# Designing an antibody against the RNA-binding protein YhbY

## The surface the binder covers

The target is YhbY, a ribosome assembly RNA-binding protein from a Clostridiales bacterium. The binder is an antibody Fv, a heavy chain (H:) paired with a light chain (L:). It covers a mixed surface: helices with small and polar side chains, strands carrying lysines and greasy residues, and a loop near the end of the chain. Such a surface offers shallow greasy patches, positive charge and exposed backbone.

Target sequence: MLTAQNRAVLKGIATNLKDLVFVGKEGVTDNVITQVNDNLFAHELIKIKVQRSVNDEIKQIANTLAEKCDAEVVSIIGSKILLYKYTSKPKFNHLI

Starting binder, heavy chain then light chain: VH: EVQLQQPGPVLVKPGASVRMSCKASGYTSTNLFLNWVKQSHGKSLEWIGIIYSGYDQTKYNQKFKGKATLTVDTSSSTAYMELNSLTSEDSAVYYCTRKLVNLDVDSLMAYWGQGTSVTVSS VL: DVVLTQTPLSLPVNIGDQASISCKSTKSLENEFGENLLDWYLQKPGQSPQLLIYLARNRNSGVPDRFSGSGSGTDFTLKISRVEAEDLGVYYCFQGLNGGTFGSGTKLEIK

Folding the sequences together gives this model.
């Protein structure tokens, strides 16, 4: 469970990170879920860009991804979702 | 306790290149987020850039694009900065700095190396 | 590019005084997630810089509570409620929103 301070730190780090996963008009597909899981394992913190055509559903998309990937939503703003999951990757320098 | 190890002073000639290291002590990490900072004698700090190992991202201060090159060897937990075409204006102390994440919430530049002094002289 | 203007450049004080240092940015330092990417550092004579305040208001671990950061957007302030001898040195603000920029520094010194 992320504290408010942890969320603030993660939001700061996210400023300069690339968008690693894109959600297009087909929404949350199995391929998107796989990409999210793989990137959370590799990085812990990821930025997800939602295409404008489905942006009205961004809260639903974020909640679905968090549930399916056992992750926490750090922030939803504009067309971006910031997700966090502690990684079990060996020798990883954890963000929080 | 994580520490950043930087080499001692170097003396180099104008026009040469220098490559300096910054090693996280004690273990190998699969990711290193390292900033580099310049401080000329008696002057303020200048941010050079940051490398986000594992994200395949590097960001530079515009003033240092083409001058500095940042790389990381994750197998040895060592970051490198290369400065090319050295002039006397490149004489400075160069720091590496990182965010360390543990039980405490930390910032982007919570840990600093002791600095490498570079002197460019003819 | 973002320019950070610190005032004053030199701040002579007596031990026990309050001190206040301003950092003004040419652009808002609030990122897309609502965080202000403005940090404060102290460099004591002969030492590497040390982080005092991150994200405008948060004290780093081990920093005494006499240090406080405030502000948002373009205007930020570092305050020291009661200056002690170990607080002397040069204070820098730093923005991390677009790459990075340090302010020119404020030297806190004894009158």
């Amino acid at each position: 469970m992320l504290t408010a301070q942890n969320r603030a730190v993660l939001k700061g780090i996210a400023t300069n990170l690339k968008d690693l996963v894109f959600v297009g008009k087909e929404g949350v597909t199995d391929n998107v879920i796989t990409q999210v899981n793989d990137n959370l394992f590799a990085h812990e913190l990821i930025k997800i860009k939602v295409q404008r055509s489905v942006n009205d559903e961004i809260k639903q998309i974020a909640n679905t991804l968090a549930e399916k990937c056992d992750a926490e939503v750090v922030s939803i703003i504009g067309s971006k979702i910031l997700l966090y999951k502690y990684t079990s990757k060996p020798k990883f320098n954890h963000l929080i | 306790e994580v520490q950043l190890q930087q080499p001692g002073p170097v003396l180099v000639k104008p026009g040469a290149s220098v490559r300096m290291s910054c090693k996280a002590s004690g273990y190998t990490s699969t990711n290193l987020f390292l900033n580099w900072v310049k401080q000329s004698h008696g002057k303020s700090l200048e941010w050079i850039g940051i490398i986000y190992s594992g994200y395949d991202q590097t960001k530079y201060n515009q003033k240092f694009k083409g001058k500095a090159t940042l790389t990381v060897d994750t197998s040895s937990s060592t970051a490198y900065m290369e400065l090319n075409s050295l002039t006397s204006e490149d004489s400075a102390v160069y720091y590496c700095t990182r965010k360390l994440v543990n039980l405490d919430v930390d910032s982007l530049m919570a840990y600093w190396g002791q600095g490498t002094s570079v002197t460019v002289s003819s | 590019d973002v320019v950070l203007t610190q005032t004053p450049l030199s701040l002579p004080v007596n031990i026990g005084d309050q001190a206040s240092i301003s950092c003004k940015s040419t652009k808002s330092l609030e990122n897309e997630f609502g965080e202000n990417l403005l940090d404060w550092y102290l460099q004591k004579p002969g030492q590497s810089p040390q982080l005092l305040i991150y994200l405008a208001r948060n004290r780093n671990s081990g920093v005494p509570d006499r240090f406080s950061g405030s502000g948002s957007g373009t205007d930020f302030t570092l305050k020291i409620s009661r200056v002690e001898a170990e607080d002397l040195g040069v204070y820098y603000c730093f923005q991390g929103l677009n790459g990075g920029t340090f302010g020119s520094g404020t030297k806190l010194e004894i009158k």

Residue numbers count straight along each chain as printed. Residues without a prefix belong to the target.

In the starting model, the light chain sat over the helices and strands. L:F33 was packed among K11, A14, K47, S75, I77 and L82, and L:E32 formed a salt bridge with K47. The heavy chain reached the other side: H:N31 met F92 and N93, and H:Y55 lay near L17 and H43. The structures and the binding effects below all came from computation; none was measured.

Each candidate was built on the reference, meaning the best design so far, and replaced it only if predicted to bind better.

## Heavy loop 3 and the light-chain loops

The first candidate carried H:V105P, in heavy loop 3, and L:G99Y, in light loop 3. In the reference, H:V105 only grazed N6 and L:G99 only grazed N16. Where H:V105P and L:G99Y were made, this binder's predicted affinity dropped sharply, so the reference stayed as it was. Neither new residue could be placed reliably in the model, so its contacts explain little. Proline stiffens a backbone and tyrosine is far bulkier than glycine, so either change could have disturbed its loop; the pair does not say which did.

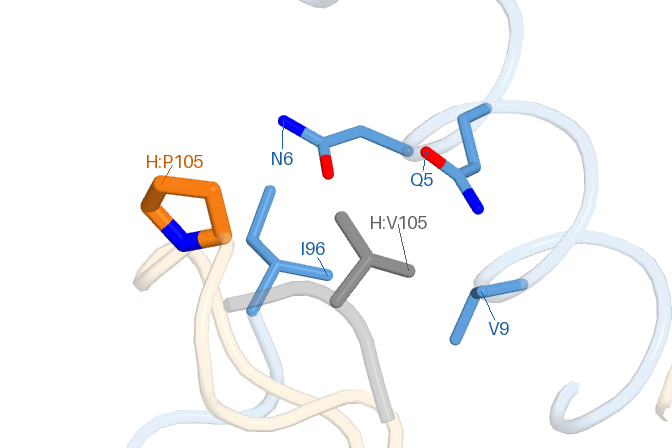
Close-up of H:V105P laid onto the earlier pose, with the old side chain gray, the new one orange and the target's Q5, N6, V9 and I96 blue. Throughout, dashed lines are the polar contacts of just the one model drawn; the text goes by what most predictions agree on, which may be fewer bonds.

The next candidate combined H:V101Y, in heavy loop 3, with L:E35V, in light loop 1. H:V101 had packed against I96, while L:E35 lay against A8 and K11. Adding H:V101Y and L:E35V was predicted to make binding much tighter, and both changes were carried into the reference. H:Y101 now touched Q5, N6 and V9 as well as I96, and L:V35 kept its predecessor's neighbors. Elsewhere, L:L37 gained G12 and H:R98 lost its hydrogen bond to N93. Tyrosine's larger aromatic surface probably helped cover this patch, though the two changes were not separated.

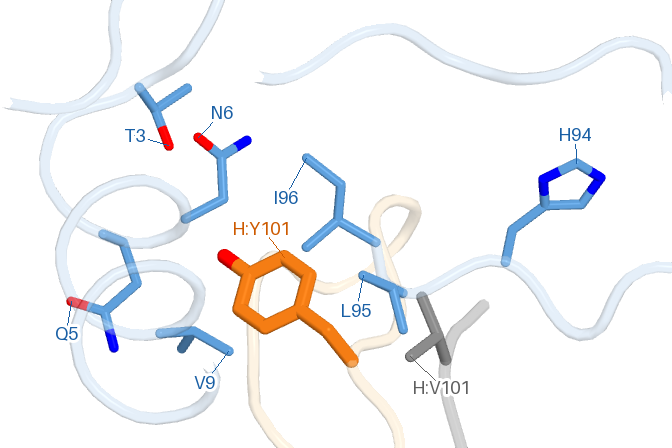
Close-up of H:V101Y, with the target's T3, Q5, N6, V9, H94, L95 and I96 drawn.

Light loop 2 came next, with L:N58Y as a single change. L:N58 had sat at the edge of the interface, just brushing Q5. Versus the reference, L:N58Y was predicted to bind better, and it was kept. L:Y58 packed against Q5 and A8, so the likely gain was the wider surface of an aromatic ring where a small polar side chain had done little.

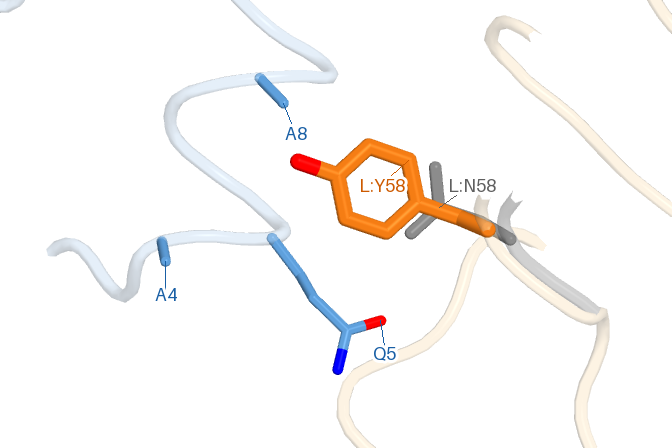
Close-up of L:N58Y, with the target's A4, Q5 and A8 drawn.

## The core and edge of heavy loop 3

The following candidate made H:L100D, beside H:Y101. H:L100 had no lasting contact with the target. H:L100D was worth studying because it was computed to impair binding severely; the reference did not change. H:D100 touched nothing on the target either, but its surroundings moved. H:Y101 lost V9 and I96, and the backbone of H:D106 lost its hydrogen bond to Q5, while H:Y52, H:Y55 and H:Q57 gained packing around L17 and L20. A plausible reading is that a charge in place of a greasy side chain upset the loop itself.

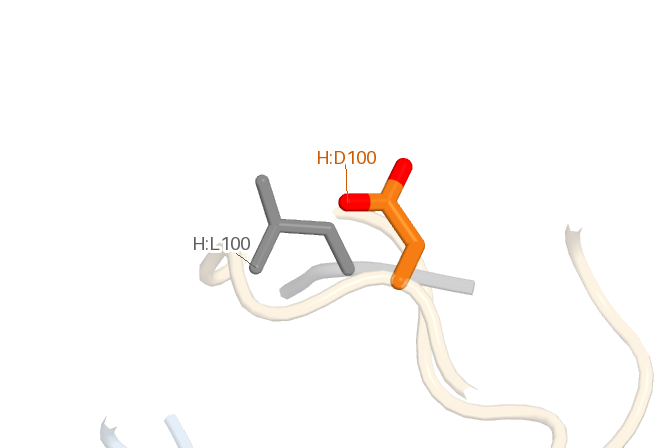
Close-up of H:L100D, with no target residue close enough to be drawn.

Another candidate paired H:N31F, in heavy loop 1, with H:Y101N. H:N31 had packed on F92 and N93, and its side chain had bonded to the backbone of N93. H:Y101 had packed on V9 and I96. With H:N31F and H:Y101N, the overall complex seemed more loosely bound in the prediction, and neither change was kept. H:F31 held no steady contact. H:N101 bonded to the backbone of L95 and packed on L95 and I96, but no longer reached V9; H:L32 also moved against L95. Phenylalanine's side chain cannot hydrogen bond, and asparagine is smaller than tyrosine, so each change may have cost something.

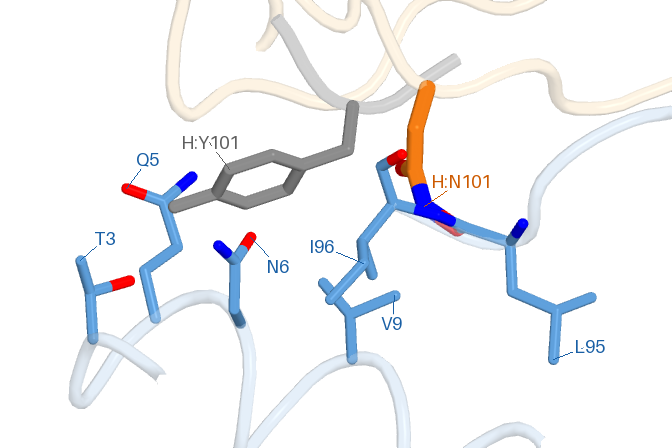
Close-up of H:Y101N, with the target's T3, Q5, N6, V9, L95 and I96 drawn.

H:D106N then tested the far end of heavy loop 3. H:D106 had met Q5 through a backbone hydrogen bond. Where H:D106N was made, this binder's affinity was predicted to hold about level, and the reference stayed. H:N106 kept no steady contact, H:K59 lost its bond to N16 and L:L37 lost G12. The contacts alone do not explain why the prediction held despite these losses.

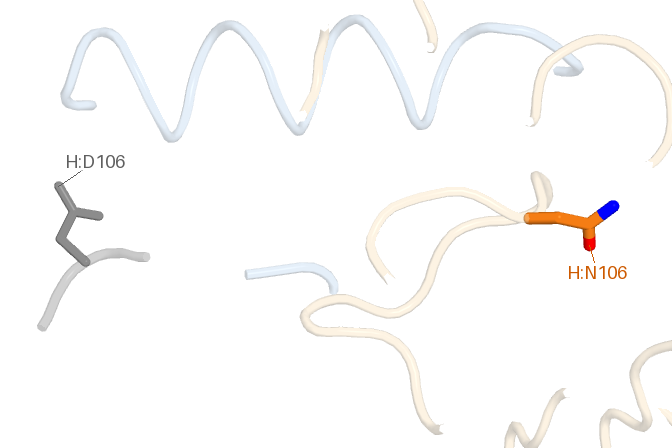
Close-up of H:D106N, with the old binder laid onto the new pose and no target residue close enough to be drawn.

## Heavy loop 3 paired with light loops 2 and 3

One candidate joined H:S107D to L:L97F, in light loop 3. H:S107 had skimmed Q5, and L:L97 had skimmed T15 and N16. Adding H:S107D and L:L97F was expected to make binding neither clearly tighter nor weaker, so neither was adopted. H:D107 formed a hydrogen bond with Q5, L:F97 packed on T15, and L:N31 packed there too. Against that, the H:D106 backbone bond to Q5 disappeared and L:L55 lost V9. The gains and losses may simply have offset one another.

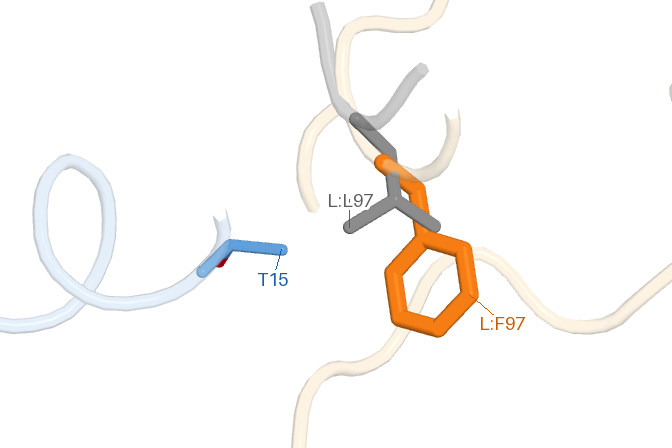
Close-up of L:L97F, with the target's T15 drawn.

The next pair was H:Y101F and L:Y58V. H:Y101 had packed on V9 and I96, and L:Y58 on Q5 and A8. Versus the reference, H:Y101F with L:Y58V was predicted to bind worse, and both tyrosines stayed. H:F101 kept V9 and I96, whereas L:V58 only skimmed Q5. Valine's smaller size is a likely part of the loss, but the missing hydroxyl at H:101 cannot be ruled out.

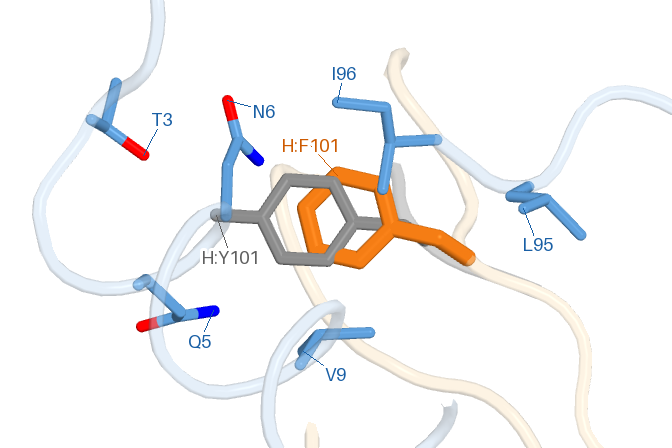
Close-up of H:Y101F, with the target's T3, Q5, N6, V9, L95 and I96 drawn.

H:D106E was then combined with L:L97I. H:D106 again supplied its backbone bond to Q5, and L:L97 lay loosely near T15 and N16. The H:D106E and L:L97I pair was instructive because it was predicted to impair binding, and the reference was left alone. H:E106 held no steady contact, L:I97 stayed as loosely placed as leucine, and H:Y101 lost I96. Losing the Q5 bond is a weak explanation, since H:D106N lost it too at no clear predicted cost. Glutamate's extra length may matter, but the pair leaves that open.

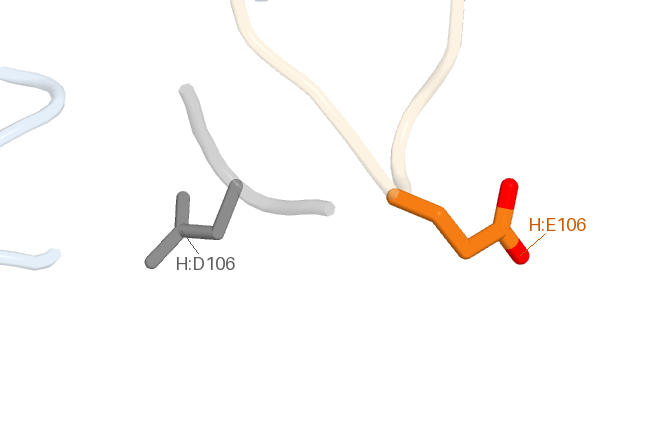
Close-up of H:D106E, with the old binder laid onto the new pose and no target residue close enough to be drawn.

## Heavy loops 1 and 2

Here the changes were H:S29L, in heavy loop 1, and H:Y52Q, in heavy loop 2. In the current reference H:S29 touched nothing lasting, and H:Y52 had little more than a passing contact with N16. With H:S29L and H:Y52Q, the overall complex seemed more tightly bound in the prediction, and both joined the reference. Yet H:L29 only approached N93, and H:Q52 sat as lightly by N16 as tyrosine had. These contacts do not account for the improvement, nor do they show which change mattered.

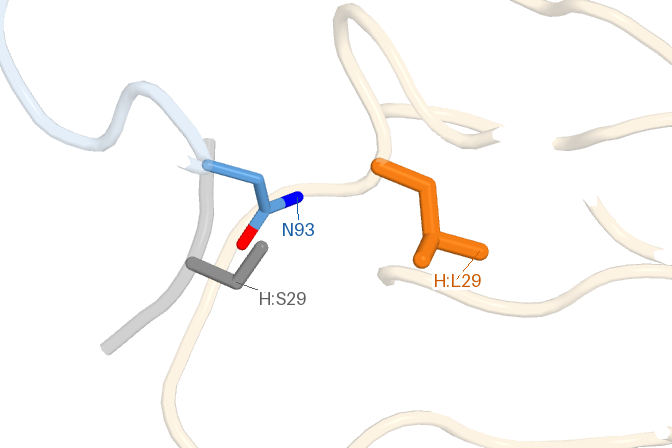
Close-up of H:S29L, with the old binder laid onto the new pose and the target's N93 drawn.

## Light loop 1 against the helix

L:N31D changed a residue whose side chain had bonded to the backbone of K11 and to T15. Where L:N31D was made, this binder's predicted affinity slipped, and asparagine was retained. L:D31 packed on T15 but made neither hydrogen bond. The neutral amide probably suited these partners better than a charged carboxylate did; having a lysine at position 11 did not rescue the change.

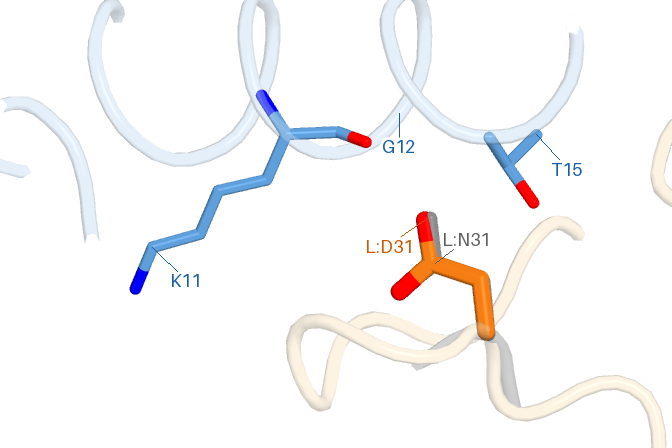
Close-up of L:N31D, with the target's K11, G12 and T15 drawn.

L:L37F lay nearby in the same loop, where L:L37 had packed on G12 and T15. Adding L:L37F was predicted to make binding much weaker, so leucine stayed. L:F37 still touched G12 and T15, but the whole pose shifted: H:N31 lost F92 and its bond to N93, and H:Y55 lost L17. The larger ring was probably too bulky for this spot without moving the binder.

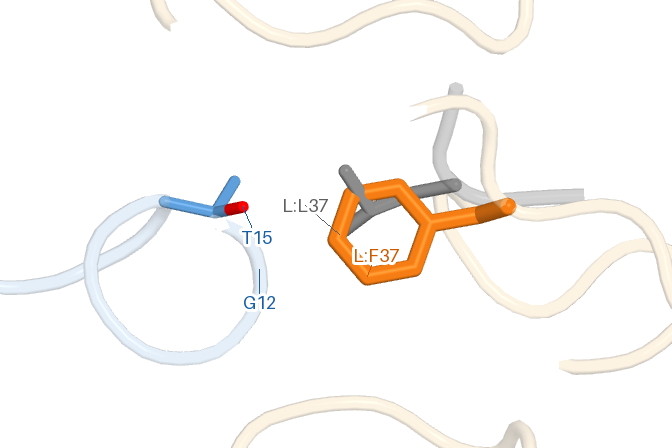
Close-up of L:L37F, with the target's G12 and T15 drawn.

## Heavy loops 3 and 2 revisited

H:D106N was tried again on the updated reference, where H:D106 made a backbone hydrogen bond to Q5 and a further hydrogen bond to N6. Versus the reference, H:D106N was predicted to bind about equally well, and it was not adopted. H:N106 kept neither contact. As before, the prediction placed little weight on these bonds, for reasons the contacts do not reveal.

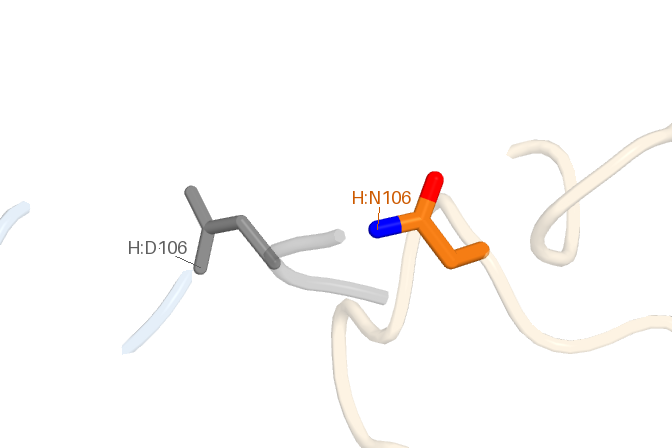
Close-up of H:D106N on the updated reference, with the old binder laid onto the new pose and no target residue close enough to be drawn.

H:Y55F removed a hydroxyl in heavy loop 2, where H:Y55 had packed on L17 and H43. H:Y55F was informative because it was not predicted to move binding to the target noticeably; the reference kept tyrosine. H:F55 packed on the same residues, which suggests that the aromatic ring did most of the work here.

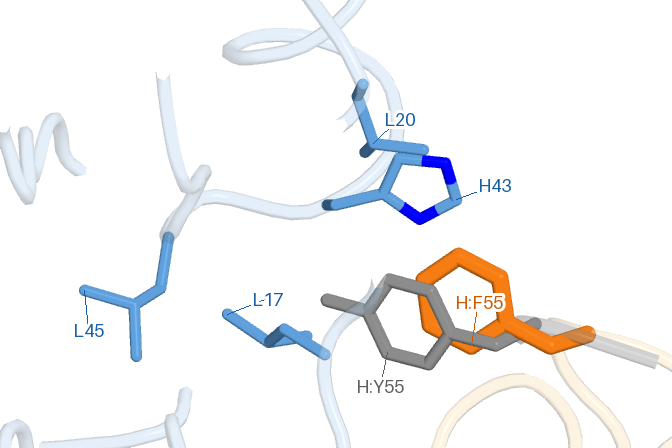
Close-up of H:Y55F, with the target's L17, L20, H43 and L45 drawn.

## The lysine-rich strands

L:E32W replaced an acidic residue that had formed salt bridges with K47 and K80. With L:E32W, the overall complex seemed more loosely bound in the prediction, and glutamate stayed. L:W32 packed on I77 instead. That greasy contact probably could not repay the loss of a negative charge facing two lysines.

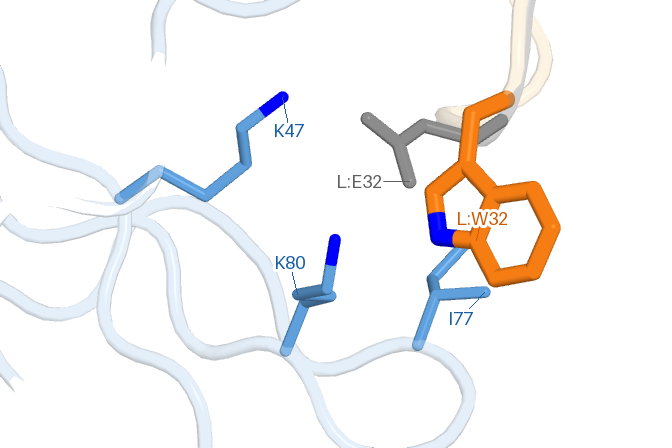
Close-up of L:E32W, with the target's K47, I77 and K80 drawn.

## The heavy loops in combination

A further candidate combined H:G54N, in heavy loop 2, with H:L100D. H:G54 had grazed H43, and H:L100 had grazed H94. Where H:G54N and H:L100D were made, this binder's predicted affinity fell steeply, and neither was kept. H:N54 gained a hydrogen bond to H43, but H:D100 had no steady contact and H:Y101 lost I96. H:L100D alone had been predicted to do similar harm on an earlier reference, so it is the likelier source; the effect of H:G54N remains unknown.

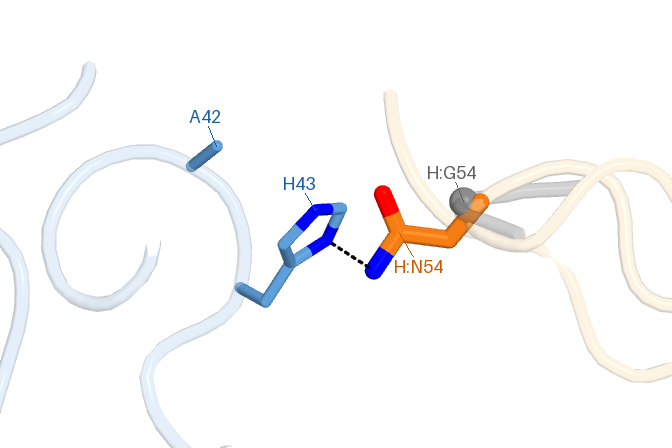
Close-up of H:G54N, with the target's A42 and H43 drawn.

Another pair joined H:L32F, in heavy loop 1, to H:D106N. H:L32 had no lasting target contact, while H:D106 had its bonds to Q5 and N6. Adding H:L32F and H:D106N was predicted to make binding no different, and the reference stood. H:F32 came near N93 and H:N106 held nothing. The pose shifted, with H:L103 gaining I13 while H:N31 lost F92 and N93 and H:Y55 lost L17. Why the prediction tolerated this shift, when a similar set of losses accompanied the steep fall with L:L37F, is not clear from the contacts.

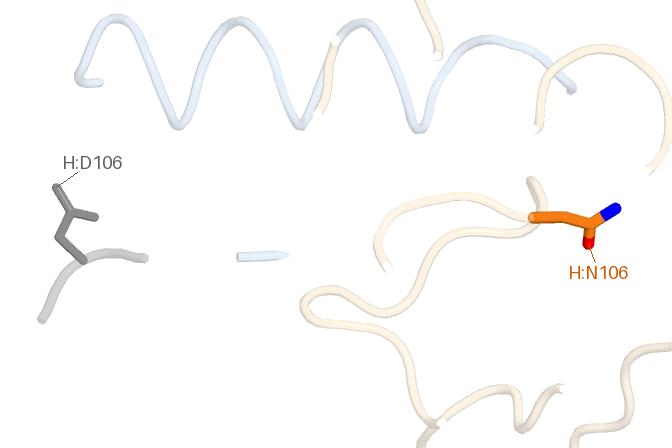
Close-up of H:D106N from the pair with H:L32F, with the old binder laid onto the new pose and no target residue close enough to be drawn.

## The final design

The last reference was the best design overall, carrying H:S29L, H:Y52Q, H:V101Y, L:E35V and L:N58Y. It was predicted to bind far better than the starting binder.

Final binder, heavy chain then light chain: VH: EVQLQQPGPVLVKPGASVRMSCKASGYTLTNLFLNWVKQSHGKSLEWIGIIQSGYDQTKYNQKFKGKATLTVDTSSSTAYMELNSLTSEDSAVYYCTRKLYNLDVDSLMAYWGQGTSVTVSS VL: DVVLTQTPLSLPVNIGDQASISCKSTKSLENEFGVNLLDWYLQKPGQSPQLLIYLARYRNSGVPDRFSGSGSGTDFTLKISRVEAEDLGVYYCFQGLNGGTFGSGTKLEIK

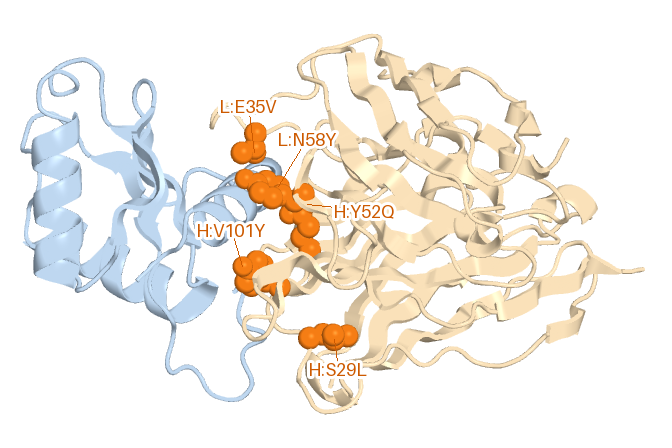
The whole final complex, with the target pale blue, the binder pale orange and the side chains that differ from the start shown as orange spheres.

## What this target wants from a binder

The predictions favor a light loop 1 fitted closely to the helix and strands. At L:32 they favor a negative charge facing K47 and K80; at L:31, a neutral asparagine that can bond to the K11 backbone and T15; and at L:37, leucine rather than a bulkier ring. L:F33 filled the greasy space around I77 and L82 throughout, but was never varied, so its importance is only inferred.

Around Q5, A8, V9 and I96, they favor broad aromatic side chains. L:Y58 has the clearer support, having helped as a single change. Tyrosine at H:101 appeared in the better design each time, but every test there came with a second change. At H:55 an aromatic ring seems to be enough, with or without the hydroxyl.

What to avoid is clearest at H:100, where a negative charge was predicted to be very costly even though leucine barely met the target. H:106 accepted asparagine without clear predicted cost, while glutamate there remains doubtful because it was tested only in a pair. H:S29L with H:Y52Q is worth keeping as a pair, with the reason left open. The broader lesson is that a contact gained or lost is a clue to predicted binding, and not a substitute for testing each change alone.